Interviewer: The target is a PAS domain-containing protein from Rhodospirillales.

Target sequence: MAEYKGIERRLVFRLLDYWEKKKNGRKMPALDDIKASELGDDWDWCFLILLGDEGENATFHHVGSLIWPTDRSPLVGKEVSSCAEESLIKQATRFMPRVLELGVPVSIGGECLDGGDKLLYRSTLMPLSSDDEFVDALFGGANCRKVTNK

Starting minibinder: QSSEDLYLFIVEYKGIIYFIKARPPDSEEDGSLEFSGTVKYEKDGKSDTKVLSRSELDEVMDYFYKDNQ

This is the structural model for those sequences.
Amino acid sequence: MAEYKGIERRLVFRLLDYWEKKKNGRKMPALDDIKASELGDDWDWCFLILLGDEGENATFHHVGSLIWPTDRSPLVGKEVSSCAEESLIKQATRFMPRVLELGVPVSIGGECLDGGDKLLYRSTLMPLSSDDEFVDALFGGANCRKVTNK
Amino acid sequence: QSSEDLYLFIVEYKGIIYFIKARPPDSEEDGSLEFSGTVKYEKDGKSDTKVLSRSELDEVMDYFYKDNQ
Repeated sequence: MAEYKGIERRLVFRLLDYWEKKKNGRKMPALDDIKASELGDDWDWCFLILLGDEGENATFHHVGSLIWPTDRSPLVGKEVSSCAEESLIKQATRFMPRVLELGVPVSIGGECLDGGDKLLYRSTLMPLSSDDEFVDALFGGANCRKVTNK
Repeated sequence: QSSEDLYLFIVEYKGIIYFIKARPPDSEEDGSLEFSGTVKYEKDGKSDTKVLSRSELDEVMDYFYKDNQ
């Protein structure tokens, strides 16, 4: 009975499927192809990053409220490198350099700390390009549940 | 059509970080990803490559698929 009926628990695969469909024959979608309205409730588990030249000055463009609660200092407009080390969003962006190097989606699973809570998390980070050659943005998502430390 | 695109999965399981390549699914919604059994892994700051048995690969990916319940 351990199966993937839990489509809600499988956020990573829904986002990968969305990204793949938006690609529409290109190597990767553009930022403008990603529509909050199409993602619906998943949007609160998504984030977007804008990249500067060669990945420098990567900044948050959107961070879902289920990843970064609204009672925390906002991340939008801030550098990805300024994230608190103990957070879901930090772990979800941990392999950003790998996405830039490979030009393909990178999905991550494991445990992390966020605000003193131990979380079991799954995330994905996917490249975007306005010219189908150079990655200029990243589309990501993560979900989690709180776990008791064993 | 193009199921030869690469996805990368990075799974931290039982103190080992696995780097597992997969091809995206051909089917529209069932995630029938094709995972490579030849993986890179990191343990204690060192990395190497190994071939996982089917049961080992299934165990690592099953952790990834199921543990958000």

Designer: Every structure and binding effect here is a computational prediction, not a laboratory measurement.

Interviewer: The first mutant is L6E. The binder's L6, in a loop, rests against target V104. Is the substitution beneficial, detrimental or neutral?

Designer: Neutral, by prediction, so the start remains the running best. The glutamate only grazes target V104 and P105, which suggests that leucine's hydrophobic contact contributes little.

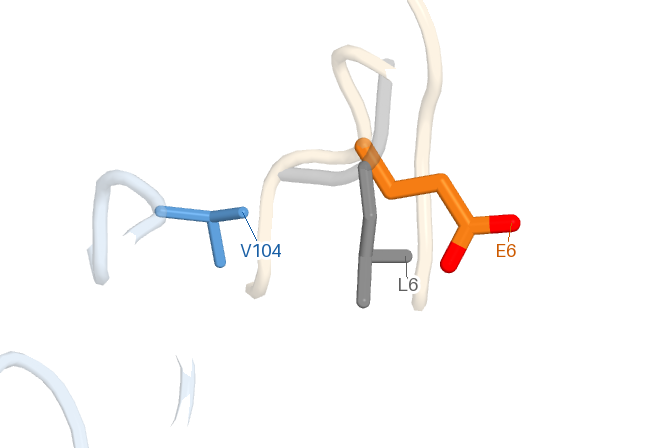
L6E beside target V104, with the old side chain gray, the new one orange and target residues blue. Here and below, any dashes link polar atoms that lie close in one sampled model; the text follows the consensus of the predictions, so the two can differ.

Interviewer: Binder loop residue D67 brushes target R145. Does D67H bring stronger binding?

Designer: No, predicted binding weakens. The mutant has no reliable placement on the target, so its contacts cannot tell us why.

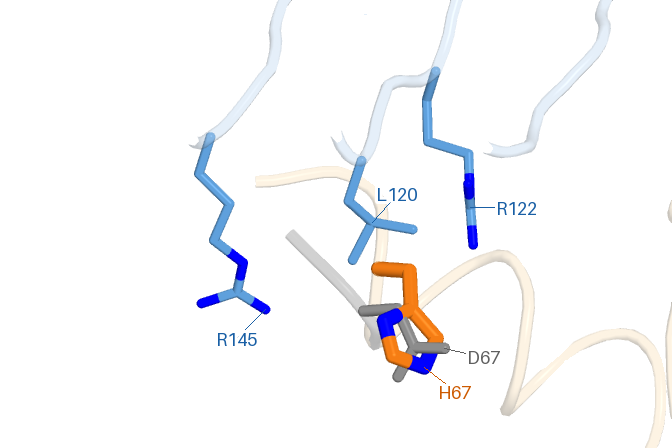
D67H with target L120, R122 and R145.

Interviewer: E12, on the binder's first strand, forms a salt bridge with target R94 and a backbone hydrogen bond with target G109. True or false: E12R strengthens binding.

Designer: False; modelled binding gets weaker. The backbone bond survives, but the salt bridge goes, as does one between binder D5 and target K23. A positive charge near R94 is probably unwelcome.

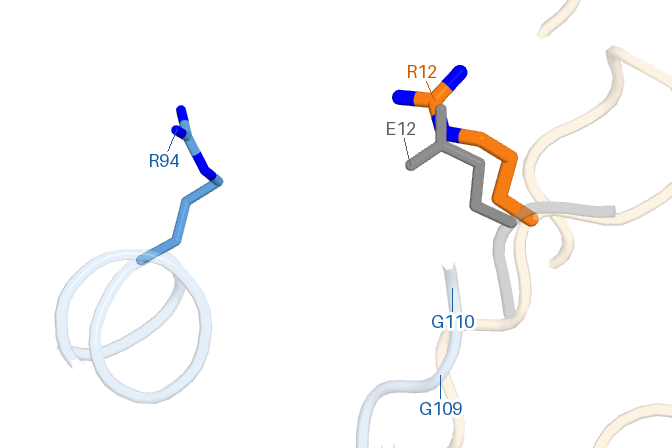
E12R with target R94, G109 and G110.

Interviewer: On the same strand, F9 lies against target F13 and S107. Where does F9I land relative to the running best?

Designer: Below it, in the predictions. Isoleucine loses F13 and scarcely reaches S107. The smaller, branched side chain apparently cannot cover the surface that the aromatic ring does.

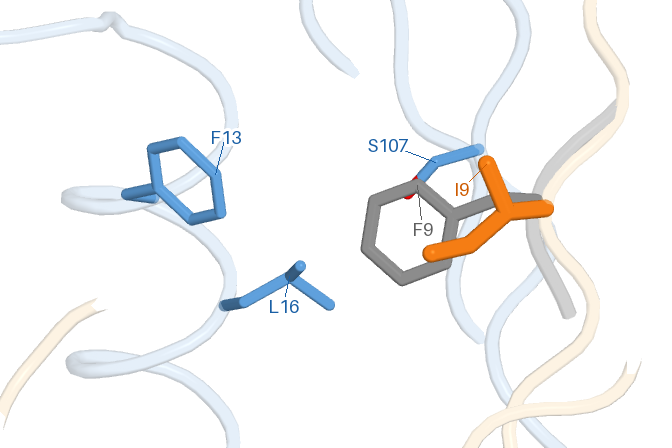
F9I with target F13, L16 and S107.

Interviewer: K66, in the binder's helix, makes no lasting target contact. Evaluate K66N: better binder, worse binder or equivalent?

Designer: A better binder, as computed, and K66N is carried forward. Asparagine makes no lasting contact either, so the interface does not explain the gain.

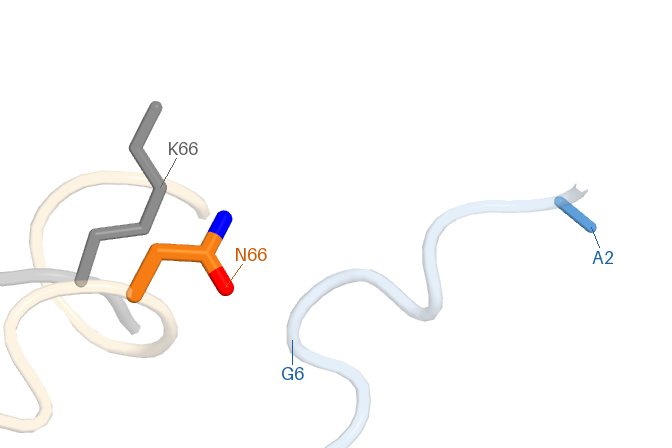
K66N with target A2 and G6.

Interviewer: In this running best, binder E12 holds only its backbone bond to target G109. Choose a label for E12D: beneficial, detrimental or neutral.

Designer: Neutral in the model, so E12 stays. Aspartate keeps both the bond and the negative charge, and its shorter reach seems not to matter.

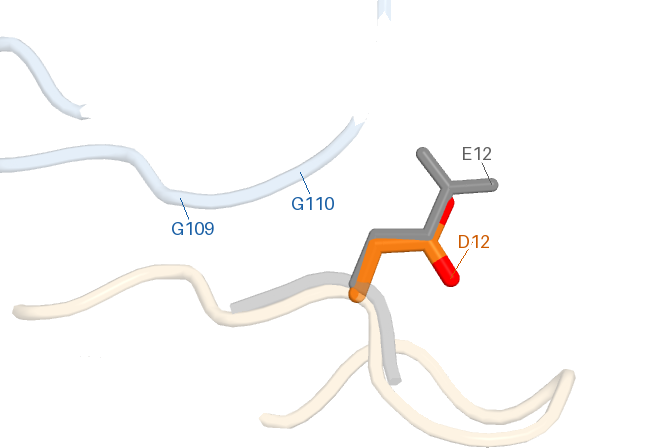
E12D with target G109 and G110.

Interviewer: Y7, on the binder's first strand, touches target L16 and P105 and hydrogen-bonds to target E20. Does Y7R bind more strongly than the running best?

Designer: Yes, stronger binding is predicted, and Y7R/K66N becomes the running best. Arginine lies against target W19 and P105 and forms a salt bridge with E20. Binder E4 also pairs with target K27, and binder L6 meets target V104. These gains plausibly outweigh arginine's closeness to the target's positive K23.

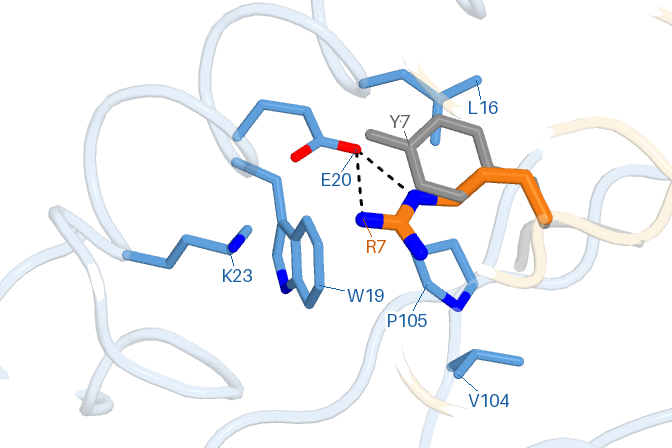
Y7R with target L16, W19, E20, K23 and P105.

Interviewer: R7K replaces that arginine, which contacts target W19, P105 and E20. True or false: it strengthens binding.

Designer: False; computed binding gets weaker. Lysine keeps P105 and the E20 salt bridge but touches target L16 instead of W19, and binder E4 loses its salt bridge to target K27. Charge alone seems insufficient; arginine's flat guanidinium group may suit the tryptophan better.

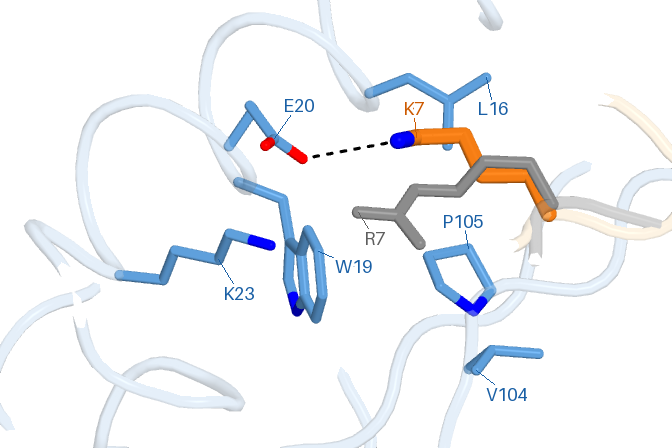
R7K with target L16, W19, E20, K23 and P105.

Interviewer: Binder loop residue D30 has no consistent partner on the target. Where does D30Q land?

Designer: On par with the running best, by prediction, and it is not kept. Glutamine finds no partner either, probably because the position is too far from the target.

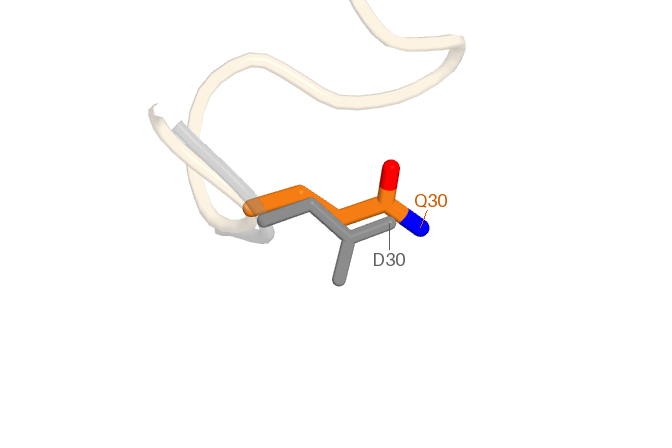
D30Q, with no target residue close enough to draw.

Interviewer: N68, in the binder's tail, also lacks a stable contact. Is N68L a better, worse or equivalent binder?

Designer: Equivalent, as modelled, so N68 stays. Leucine settles against target L120, Y121, R122, N143, C144 and R145, yet brings no advantage. Perhaps pinning down a flexible tail costs as much as the packing returns.

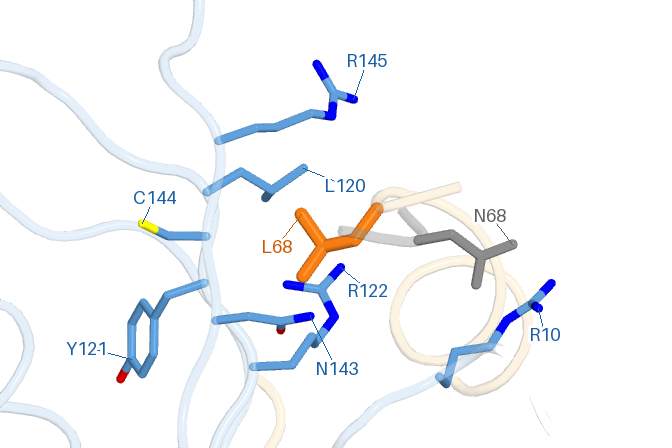
N68L with target L120, Y121, R122, N143, C144 and R145.

Interviewer: Next door, binder D67 now leans on target L120. Is D67F beneficial, detrimental or neutral?

Designer: The prediction is neutral, and D67 stays. Phenylalanine covers the same patch as that leucine and adds a hydrogen bond involving the backbone with target R145. Again, extra contacts here bring no gain, and they leave unexplained why histidine fares worse.

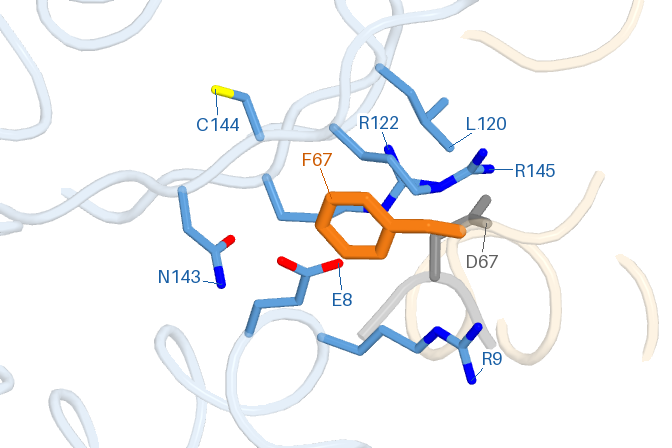
D67F with target L120, R122, N143, C144 and R145.

Interviewer: F19, on the binder's second strand, just reaches target R98. Does F19E bring stronger binding?

Designer: No, binding is expected to weaken despite a new salt bridge with R98. Binder L8 loses its contact with that arginine, and binder L33 leaves target F13. The ring may support the binder's own packing in a way glutamate cannot.

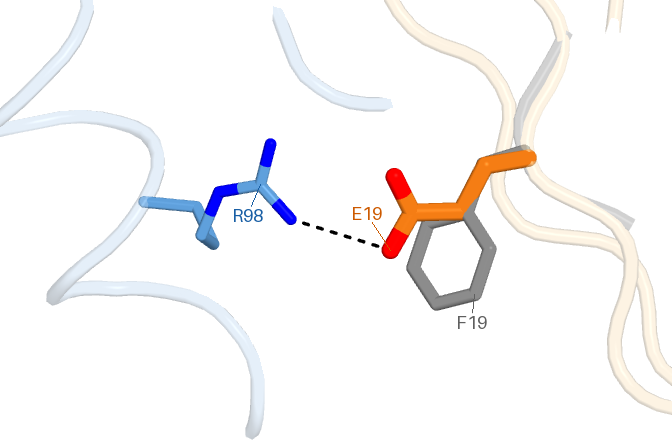
F19E with target R98.

Interviewer: Back to binder R7, set against target W19 and P105 and paired with E20. True or false: R7N strengthens binding.

Designer: False; predicted binding gets far weaker. Asparagine retains only P105, while binder E4 and L6 lose target K27 and V104. Considering lysine too, the site appears to reward both reach and positive charge, and asparagine offers neither.

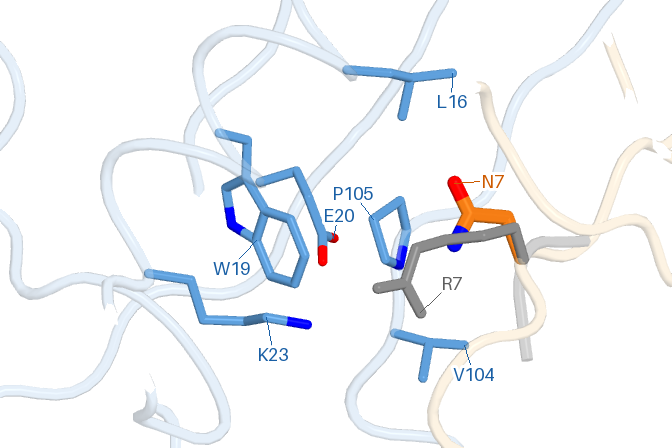
R7N with target L16, W19, E20, K23 and P105.

Interviewer: Binder F9 now nestles against target F13, L16 and S107. Where does F9R land relative to the running best?

Designer: Far below it, as computed. Arginine only skims F13 and S107, and the binder shifts. Binder E12 regains its salt bridge with target R94, but binder E4 and L6 lose their partners. With isoleucine also falling short, this largely hydrophobic patch seems to want an aromatic ring.

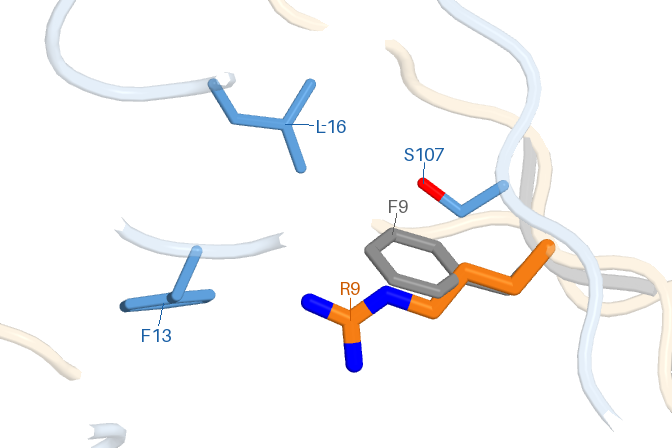
F9R with target F13, L16 and S107.

Interviewer: Binder loop residue E28 makes glancing contact with target K21. Evaluate E28K: better, worse or equivalent?

Designer: A worse binder, by prediction. Lysine has no persistent contact, and binder L33 loses target F13. Reversing the charge near K21 may remove a weak attraction, though the evidence is thin.

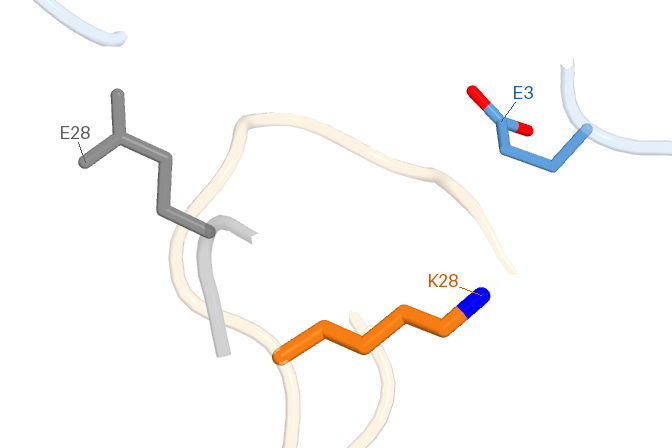
E28K with target E3, the old binder laid onto the new pose.

Interviewer: Y63, in the binder's helix, presses against target L120 and R122, with a backbone hydrogen bond to R122. Which label fits Y63W: beneficial, detrimental or neutral?

Designer: Strongly detrimental, in the model. Tryptophan keeps those contacts, while binder I10 gains target I108 and binder L33 loses target F13. That hardly explains so large a drop; the bulkier ring may simply fit poorly.

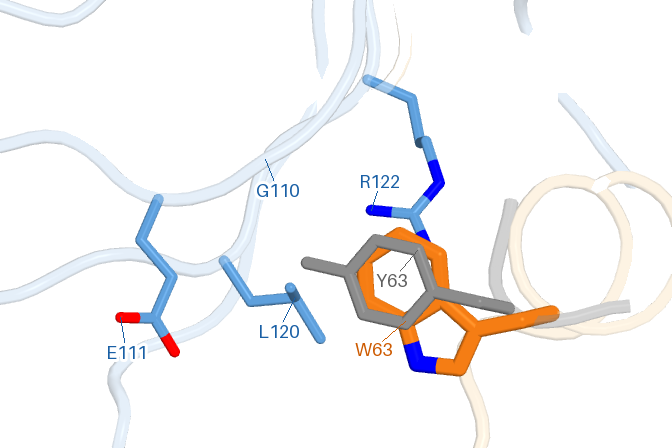
Y63W with target G110, E111, L120 and R122.

Interviewer: Binder loop residue P24 lightly touches target E20. Does P24T bind more strongly than the running best?

Designer: No, predicted binding weakens greatly. Threonine touches E20 just as lightly. Elsewhere, binder F19 gains target R98, but binder L33 and Y63 lose target F13 and L120. Proline's rigidity may hold the loop in a shape that positions other residues.

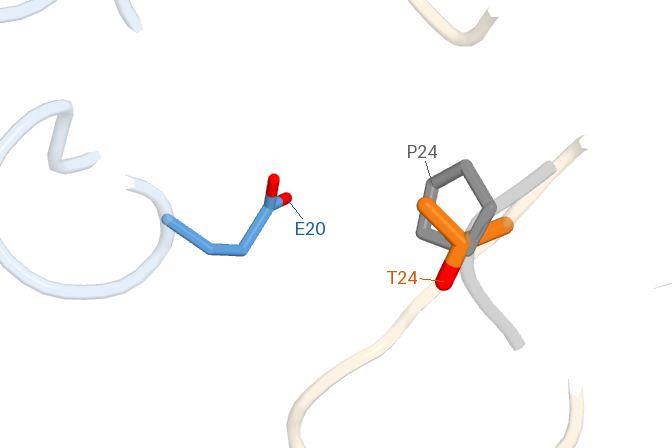
P24T with target E20.

Interviewer: Which design is best overall?

Designer: Y7R/K66N, which is predicted to bind far better than the start and has a confidently modelled interface.

Its sequence: QSSEDLRLFIVEYKGIIYFIKARPPDSEEDGSLEFSGTVKYEKDGKSDTKVLSRSELDEVMDYFYNDNQ

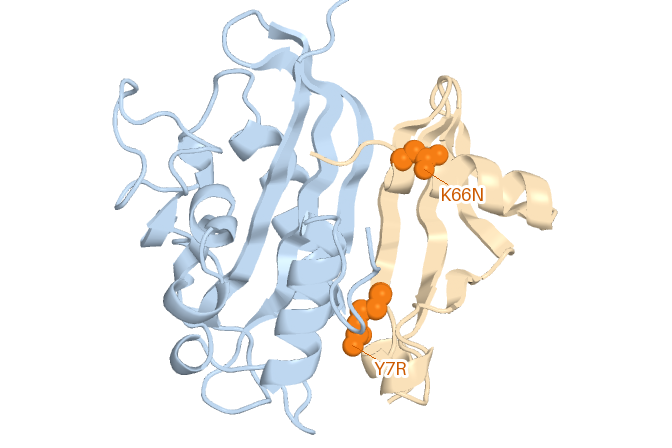
The final complex, with the target pale blue, the binder pale orange and the Y7R/K66N side chains as orange spheres.

Interviewer: What does this target want from a binder?

Designer: The predictions favor a strand that pairs its backbone, through binder L8, I10 and E12, with target P105, S107 and G109. Along it, they favor arginine at 7 for target W19 and E20, phenylalanine at 9 for target F13 and L16, and an acidic residue at 12. Hydrophobic binder L8 and I10 cover target V106, and binder F64 and Y65 meet target F13, though no mutant probes those four.

Elsewhere on the binder, they favor tyrosine at 63 against target L120 and R122, asparagine at 66, and keeping F19, P24 and E28 despite their faint contacts. They argue most strongly against a short neutral side chain at 7, arginine at 9, tryptophan at 63 and threonine at 24. Extra hydrophobic packing from the tail brings no predicted benefit.